# Nanobody replacements against a Desertifilum DUF4327 protein

The target is a DUF4327 domain-containing protein from the cyanobacterium Desertifilum, possibly just one domain of it. The site is a mostly helical surface where leucines and tryptophans lie among charged and small polar residues.

Target sequence: MSQQVIHPMVKLQRQVQSLVDSKAIKPNDSIWKIALLYGDDWPRWKQELLAYEFTMQDPVGDLLAVEAWDDE

Starting nanobody (VHH): QVQLVETGGGLVQAGGSLRLSCAASGNTISKYNMGWFRQAPGKQRELVAAILSRRITDYADSVKGRFTISRDNTKGSVYLQMNSLKPEDTAVYYCAAIYLASPSYVEEYWGRGTQVTVSS

Structure prediction before any mutation:
Amino acid sequence: MSQQVIHPMVKLQRQVQSLVDSKAIKPNDSIWKIALLYGDDWPRWKQELLAYEFTMQDPVGDLLAVEAWDDE
Amino acid sequence: QVQLVETGGGLVQAGGSLRLSCAASGNTISKYNMGWFRQAPGKQRELVAAILSRRITDYADSVKGRFTISRDNTKGSVYLQMNSLKPEDTAVYYCAAIYLASPSYVEEYWGRGTQVTVSS
Repeated sequence: MSQQVIHPMVKLQRQVQSLVDSKAIKPNDSIWKIALLYGDDWPRWKQELLAYEFTMQDPVGDLLAVEAWDDE
Repeated sequence: QVQLVETGGGLVQAGGSLRLSCAASGNTISKYNMGWFRQAPGKQRELVAAILSRRITDYADSVKGRFTISRDNTKGSVYLQMNSLKPEDTAVYYCAAIYLASPSYVEEYWGRGTQVTVSS
């Protein structure tokens, strides 16, 4: 099985998807909620989210709907 | 389990200052990430400022340089110093406490809000 490089945003999507699947958060929650949940990691994730043109008011579901980040 | 009560709102002239306080009861707040949010009529509630449990702070772009969030874990309080207020800052301001208690459970508490009105 070949080694894959996992895009950082795919890792974030998986973590957030897990929270939605467990019903700890809802797809309609705004992205700012990730900020308050992930605490010390928030400055890094905010920088990444802004670079991909998300806003803090966008629903979490929009993050989860992205199928390819760069040229994947 | 945590009750949050906001105070310090009111009517103020543009350019003025207000200091909001959020008093917590029922539990200590040291583990919680704390935030101030605001909601104007007909608009979505938006994050204004966050102060994380390890005291990292973040601000909405619209308030950077004008607002300062702080916390006093001993008193169980969170504060928002609002300077250079503008009419567009008019909203109900809410305090929130959020903590990821387990991989599948979020503790989330909200205050009832305090009105801030900035007249031109």

All structures here are predicted, and binding verdicts are computed from their interfaces rather than measured. Numbering runs sequentially along each chain, not by an antibody scheme. Each round modifies the best design so far, called the reference.

## Round 1: Asn33Thr + Met34Ile + Tyr59Gln

In CDR1, Asn33 rests against target Leu36 and hydrogen-bonds to its backbone, while Met34 only grazes it. Tyr59 in CDR2 brushes target Lys46. With these replacements, the reference is predicted to be roughly matched as a binder, and it stays.

Thr33 keeps both interactions, suggesting that another small polar side chain can serve here. Ile34 has no steady contact and Gln59 remains peripheral. Binder Lys64 moves away from the like charge of target Lys46, but binder Leu100 loses target Leu37.

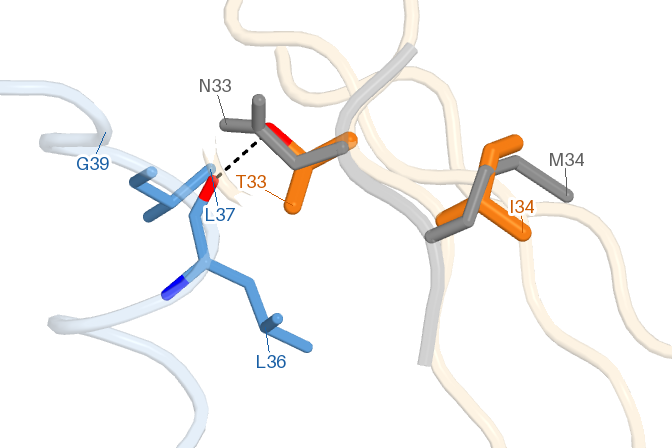
Asn33Thr + Met34Ile near target Leu36, Leu37 and Gly39, with old side chains gray, new ones orange and target residues blue. Only one of the repeated predictions is pictured each time, with dashes for its possible hydrogen bonds; the description keeps to bonds found in a majority of the models.

## Round 2: Asp58Tyr

Asp58 in CDR2 lies against target Trp42 and Lys46, with a hydrogen bond to the first and a salt bridge to the second. The predicted affinity with tyrosine trails that of the reference, so the replacement is dropped.

The variant cannot be placed reliably on the target. Losing the salt bridge with nothing to compensate is a plausible cause in this background.

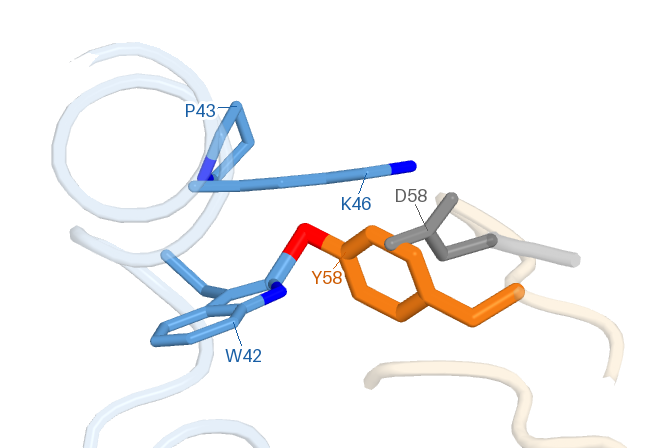
Asp58Tyr with target Trp42, Pro43 and Lys46.

## Round 3: Asn33Asp + Leu52Trp + Leu100Val

Binder Asn33 bonds to the backbone of target Leu36, Leu52 in CDR2 covers target Gly39, and Leu100 in CDR3 meets target Leu37. The computed effect on binding is detrimental, and the reference stands.

No dependable arrangement emerges. Tryptophan may be too bulky so near the target backbone, but the new charge at 33 or the shorter side chain at 100 could also be responsible.

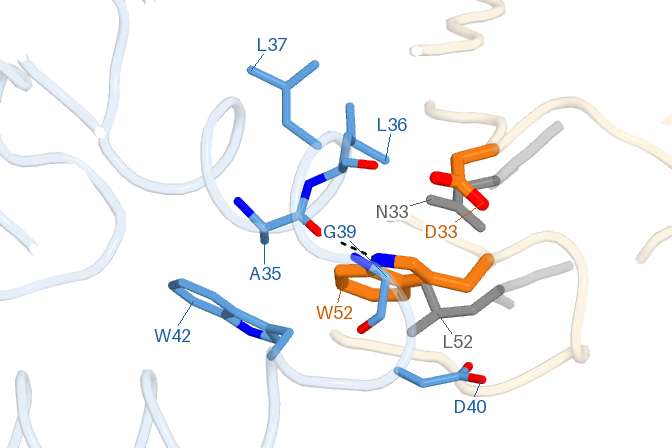
Leu52Trp and Asn33Asp with target Ala35, Leu36, Gly39 and Trp42.

## Round 4: Ser104Glu

Ser104 in CDR3 makes only glancing contact with target Ser22 and Ala24. Against the reference, glutamate is expected to tie on binding, and it is not kept.

Glu104 settles against target Ser22 but finds no salt bridge, so its extra reach seems to add little.

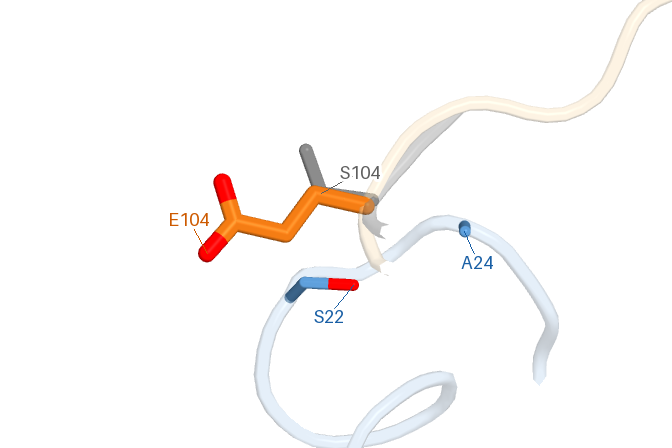
Ser104Glu beside target Ser22 and Ala24.

## Round 5: Leu52Arg

Binder Leu52 sits over target Gly39. Arginine leaves the modelled hold on the target looser than that of the reference, and leucine stays.

The complex is too uncertain to show new contacts. Glycine lets a neighbor approach the backbone closely, and such a spot probably suits a compact nonpolar group better than a long, charged one.

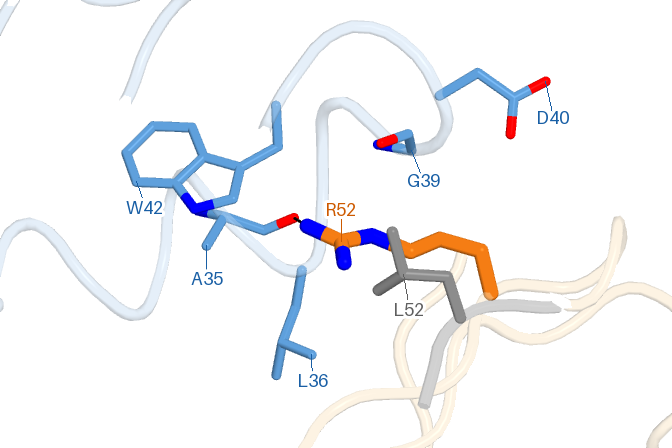
Leu52Arg with target Ala35, Leu36, Gly39, Asp40 and Trp42.

## Round 6: Asp58Phe + Leu100Phe + Ser104Arg

Binder Asp58 engages target Trp42 and Lys46, Leu100 leans on target Leu37, and Ser104 skims target Ser22 and Ala24. If these replacements are introduced, the predicted verdict for binding is impairment, so none is retained.

There is no trustworthy geometry to inspect. Phenylalanine cannot reproduce the polar bonds of Asp58, although its share of the loss cannot be separated from the others.

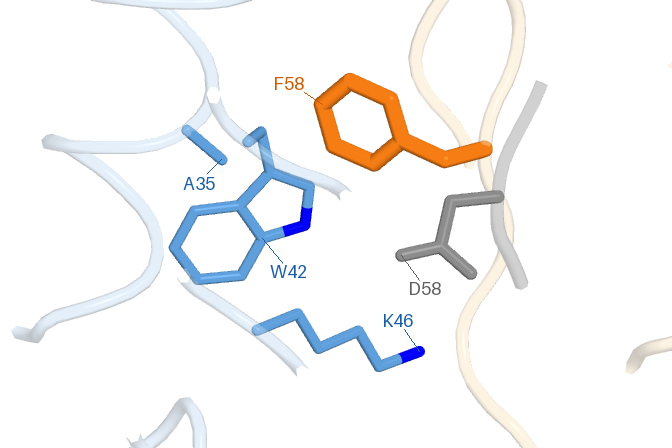
Asp58Phe near target Ala35, Trp42 and Lys46.

## Round 7: Leu52Arg + Asp58Asn + Tyr59Leu

All three sit in CDR2, where Leu52 covers target Gly39, Asp58 bonds to target Trp42 and Lys46, and Tyr59 grazes that lysine. If this set goes ahead, the reference is predicted to be the better binder, and it remains in place.

The variant's position on the target is unresolved. Arg52 is already unfavorable alone and may be explanation enough, while Asn58 also removes the charge that pairs with target Lys46.

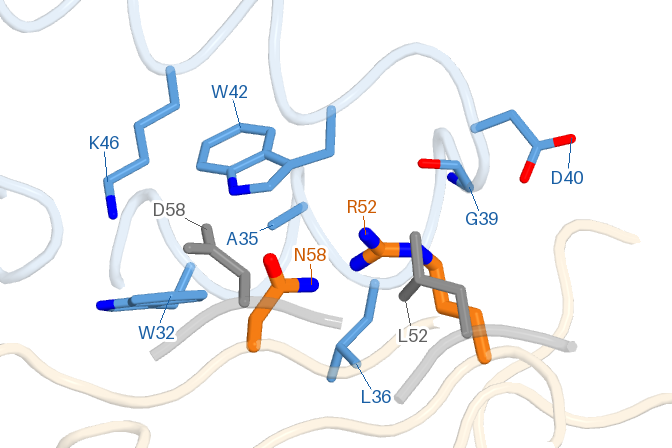
Leu52Arg and Asp58Asn with target Gly39, Asp40, Trp42 and Lys46.

## Round 8: Tyr59Val + Ile98Leu + Tyr105Trp

In CDR3, Ile98 contacts target Leu36 and Leu37, and Tyr105 just reaches target Ala24. Binder Tyr59 lies at the edge of target Lys46. The predicted affinity conferred by this set exceeds that of the reference, and the variant becomes the new reference.

Leu98 keeps both target leucines and adds target Lys33, while Val59 and Trp105 stay marginal. Binder Leu100 shifts from target Leu37 to Leu19 and Tyr38, and binder Lys64 no longer sits near target Lys46. A better nonpolar fit of CDR3 is a reasonable explanation, though no single replacement can be credited.

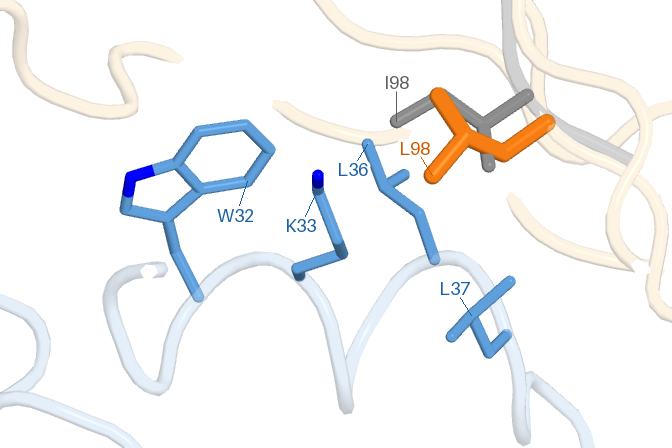
Ile98Leu with target Trp32, Lys33, Leu36 and Leu37.

## Round 9: Ser53Arg + Ile56Gln + Val106Glu

In CDR2, Ser53 brushes target Asp40 and Ile56 now rests on target Pro43. Val106 in CDR3 lies against target Ala24 and Leu37. The computed effect on binding is strongly detrimental, and the set is discarded.

No credible binding position is found. Two nonpolar contact residues turn polar at once, and burying a glutamate against target Leu37 could be especially costly.

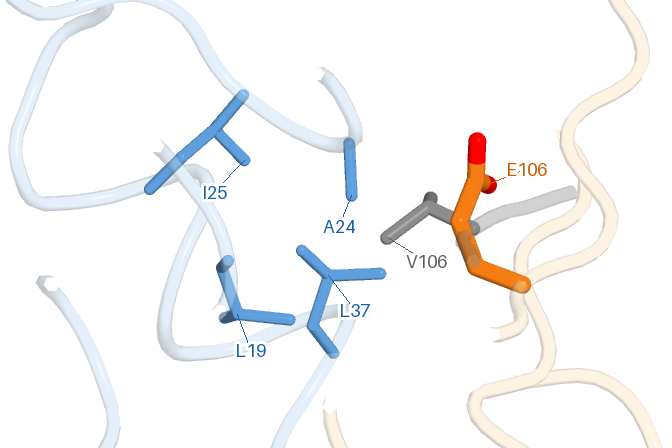
Val106Glu among target Leu19, Ala24, Ile25 and Leu37.

## Round 10: Ile56Lys + Leu100Lys + Ser102Thr

Binder Ile56 meets target Pro43. In CDR3, Leu100 touches target Leu19 and Tyr38, and Ser102 skims the same leucine. Against the reference, this set likely loses on predicted binding and is left behind.

The model offers no reliable placement. The lysines probably bring charge to surfaces that cannot repay its loss of surrounding water.

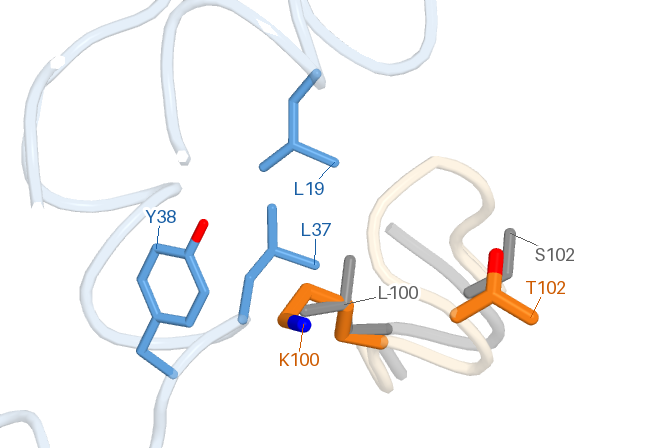
Leu100Lys and Ser102Thr with target Leu19, Leu37 and Tyr38.

## Round 11: Asp58Thr

Binder Asp58 still hydrogen-bonds to target Trp42 and pairs with target Lys46. Threonine leaves the predicted hold looser than in the reference and is not adopted.

Thr58 touches target Trp32 instead, and binder Arg54 gains a salt bridge to target Asp40. These apparently do not make up for the lost contacts with target Trp42 and Lys46.

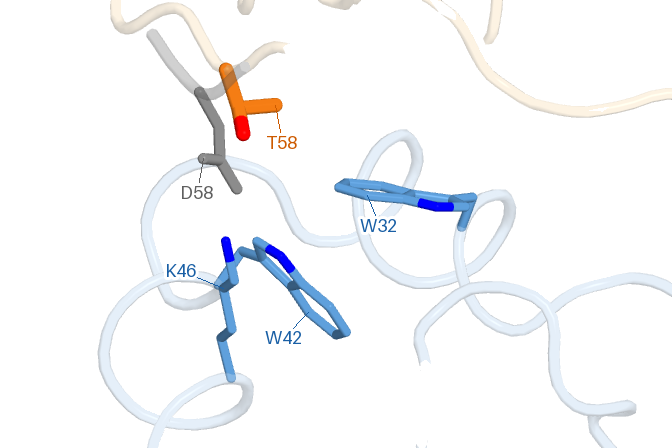
Asp58Thr with target Trp32, Trp42 and Lys46.

## Round 12: Val106Ile

Binder Val106 nestles against target Ala24 and Leu37. If isoleucine is introduced, the computed verdict for binding is improvement, and it joins the reference.

Ile106 has the same partners, so the contacts alone do not explain the gain. Its extra carbon may fill this nonpolar patch more completely.

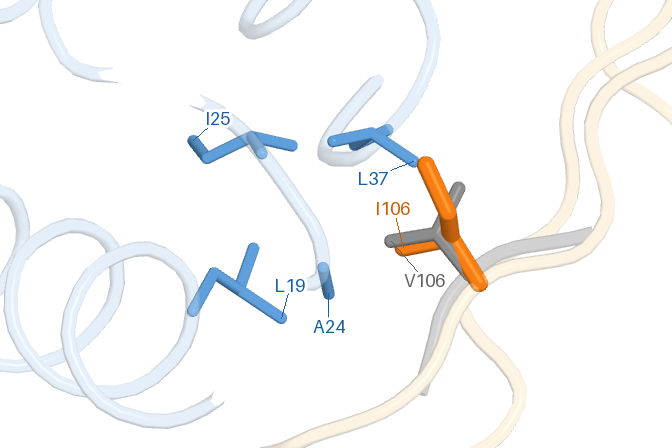
Val106Ile among target Leu19, Ala24, Ile25 and Leu37.

## Round 13: Ser104Pro

The backbone of binder Ser104 now hydrogen-bonds to target Ser22. If proline goes in, the reference is expected to remain the better binder, so serine is kept.

Pro104 touches target Ser22 without that bond. Binder Pro103 also loses its backbone bond to target Ser18, and binder Leu100 loses target Leu19. Proline lacks an amide hydrogen and restricts the backbone, which probably disturbs this stretch of CDR3.

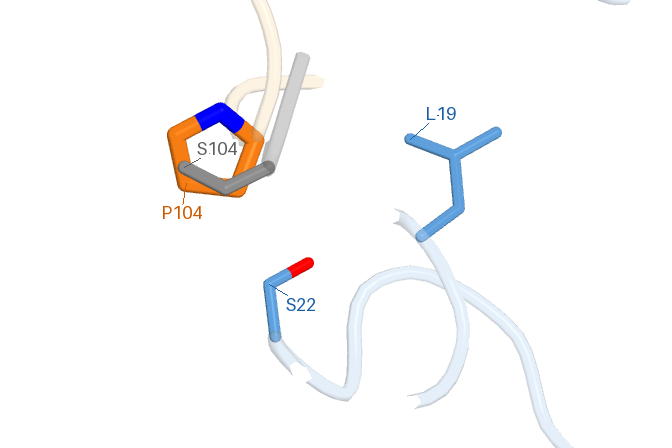
Ser104Pro beside target Leu19 and Ser22.

## Round 14: Asp58Tyr + Ser104Leu + Trp105Thr

Binder Asp58 bonds to target Trp42 and Lys46, Ser104 has its backbone bond to target Ser22, and Trp105 lightly touches target Leu19 and Ala24. The modelled affinity with these replacements exceeds that of the reference, and all three are carried forward.

Leu104 preserves the backbone bond and adds contact with target Ser18 and Ser22. Tyr58 lies against target Trp42 without the former polar bonds, and Thr105 stays peripheral. Binder Leu52 loses a contact with target Trp42, and binder Pro103 its bond to target Ser18.

Asp58Tyr alone is unfavorable in round 2, so context seems to matter. The packing of Leu104 may outweigh a cost at 58, or the intervening replacements may accommodate tyrosine, but no variant separates these possibilities.

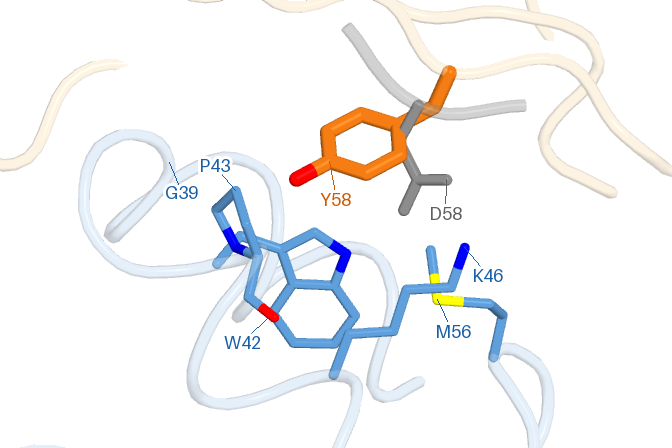
Asp58Tyr with target Gly39, Trp42, Pro43, Lys46 and Met56.

## Round 15: Tyr58Phe + Tyr99Lys + Leu100Phe

Binder Tyr58 rests on target Trp42. In CDR3, Tyr99 grazes target Leu37, and Leu100 meets target Leu19 and Tyr38. The predicted effect on binding is detrimental, leaving the reference unchanged.

Phe58 and Lys99 keep much the same contacts. Phe100 adds target Leu37, but binder Ile106 loses the contact it has with target Leu19 in the reference. The larger ring may crowd its neighbor, though the lost hydroxyl or added charge could also matter.

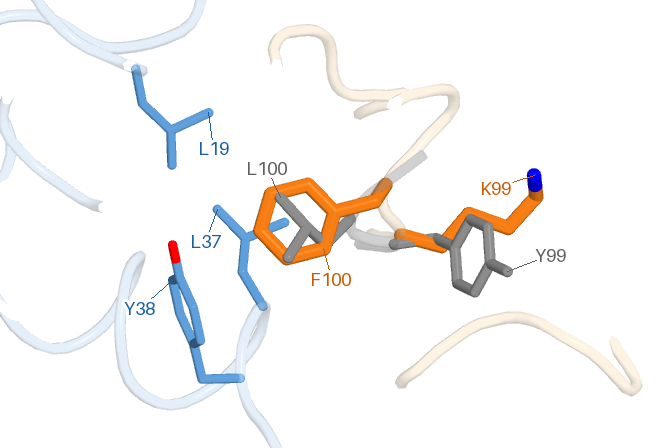
Leu100Phe and Tyr99Lys with target Leu19, Leu37 and Tyr38.

## Round 16: Arg54Pro

Arg54 in CDR2 lies against target Asp40, with no salt bridge in the current reference. Against that reference, proline is predicted to win on binding, and it is kept.

Pro54 has no stable target contact, but binder Ser53 now meets target Asp40 and binder Leu52 regains target Trp42. The benefit is probably indirect, with proline shaping the loop so that its neighbors sit better.

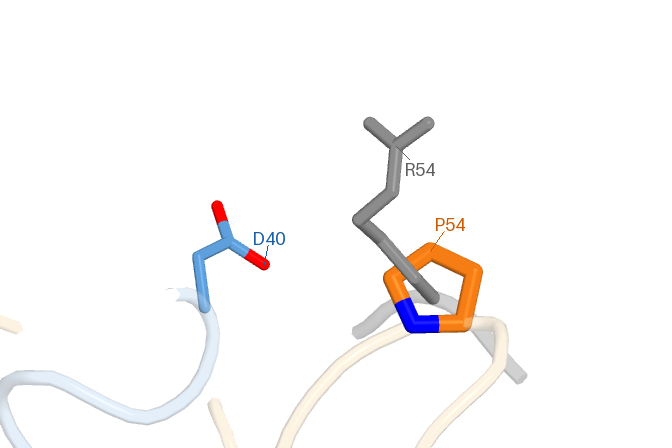
Arg54Pro beside target Asp40.

## The resulting design

The best design carries Arg54Pro + Asp58Tyr + Tyr59Val + Ile98Leu + Ser104Leu + Tyr105Thr + Val106Ile. It is predicted to bind far better than the starting nanobody, with moderate confidence in the modelled interface.

Final sequence: QVQLVETGGGLVQAGGSLRLSCAASGNTISKYNMGWFRQAPGKQRELVAAILSPRITYVADSVKGRFTISRDNTKGSVYLQMNSLKPEDTAVYYCAALYLASPLTIEEYWGRGTQVTVSS

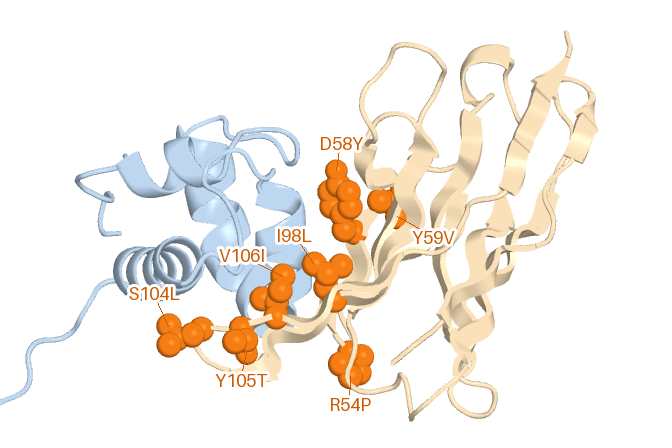
The whole final complex, with the target pale blue, the binder pale orange and side chains that differ from the start as orange spheres.

## What this target wants from a binder

The predictions favor an aliphatic CDR3 face: Leu98 on target Lys33, Leu36 and Leu37, Leu100 on target Leu19 and Tyr38, and Ile106 on target Leu19 and Leu37. Binder Leu104 adds packing while keeping its backbone bond to target Ser22.

In CDR2, they favor leucine at 52 over target Gly39, a nonpolar residue at 56 against target Pro43, and proline at 54. Position 58 depends on context: aspartate is preferred in the single replacements, while the final design has tyrosine, which ends up against target Met56.

A small polar residue at binder position 33 bonds to the backbone of target Leu36. Framework Phe37, Leu47 and Trp110 gather around target Trp32, and binder Glu108 pairs with target Lys33, although no round tests these four.

The predictions argue against arginine at 52 and proline at 104. From combined replacements only, they also discourage charge at 56, 100 and 106, and aromatic bulk at 52 and 100.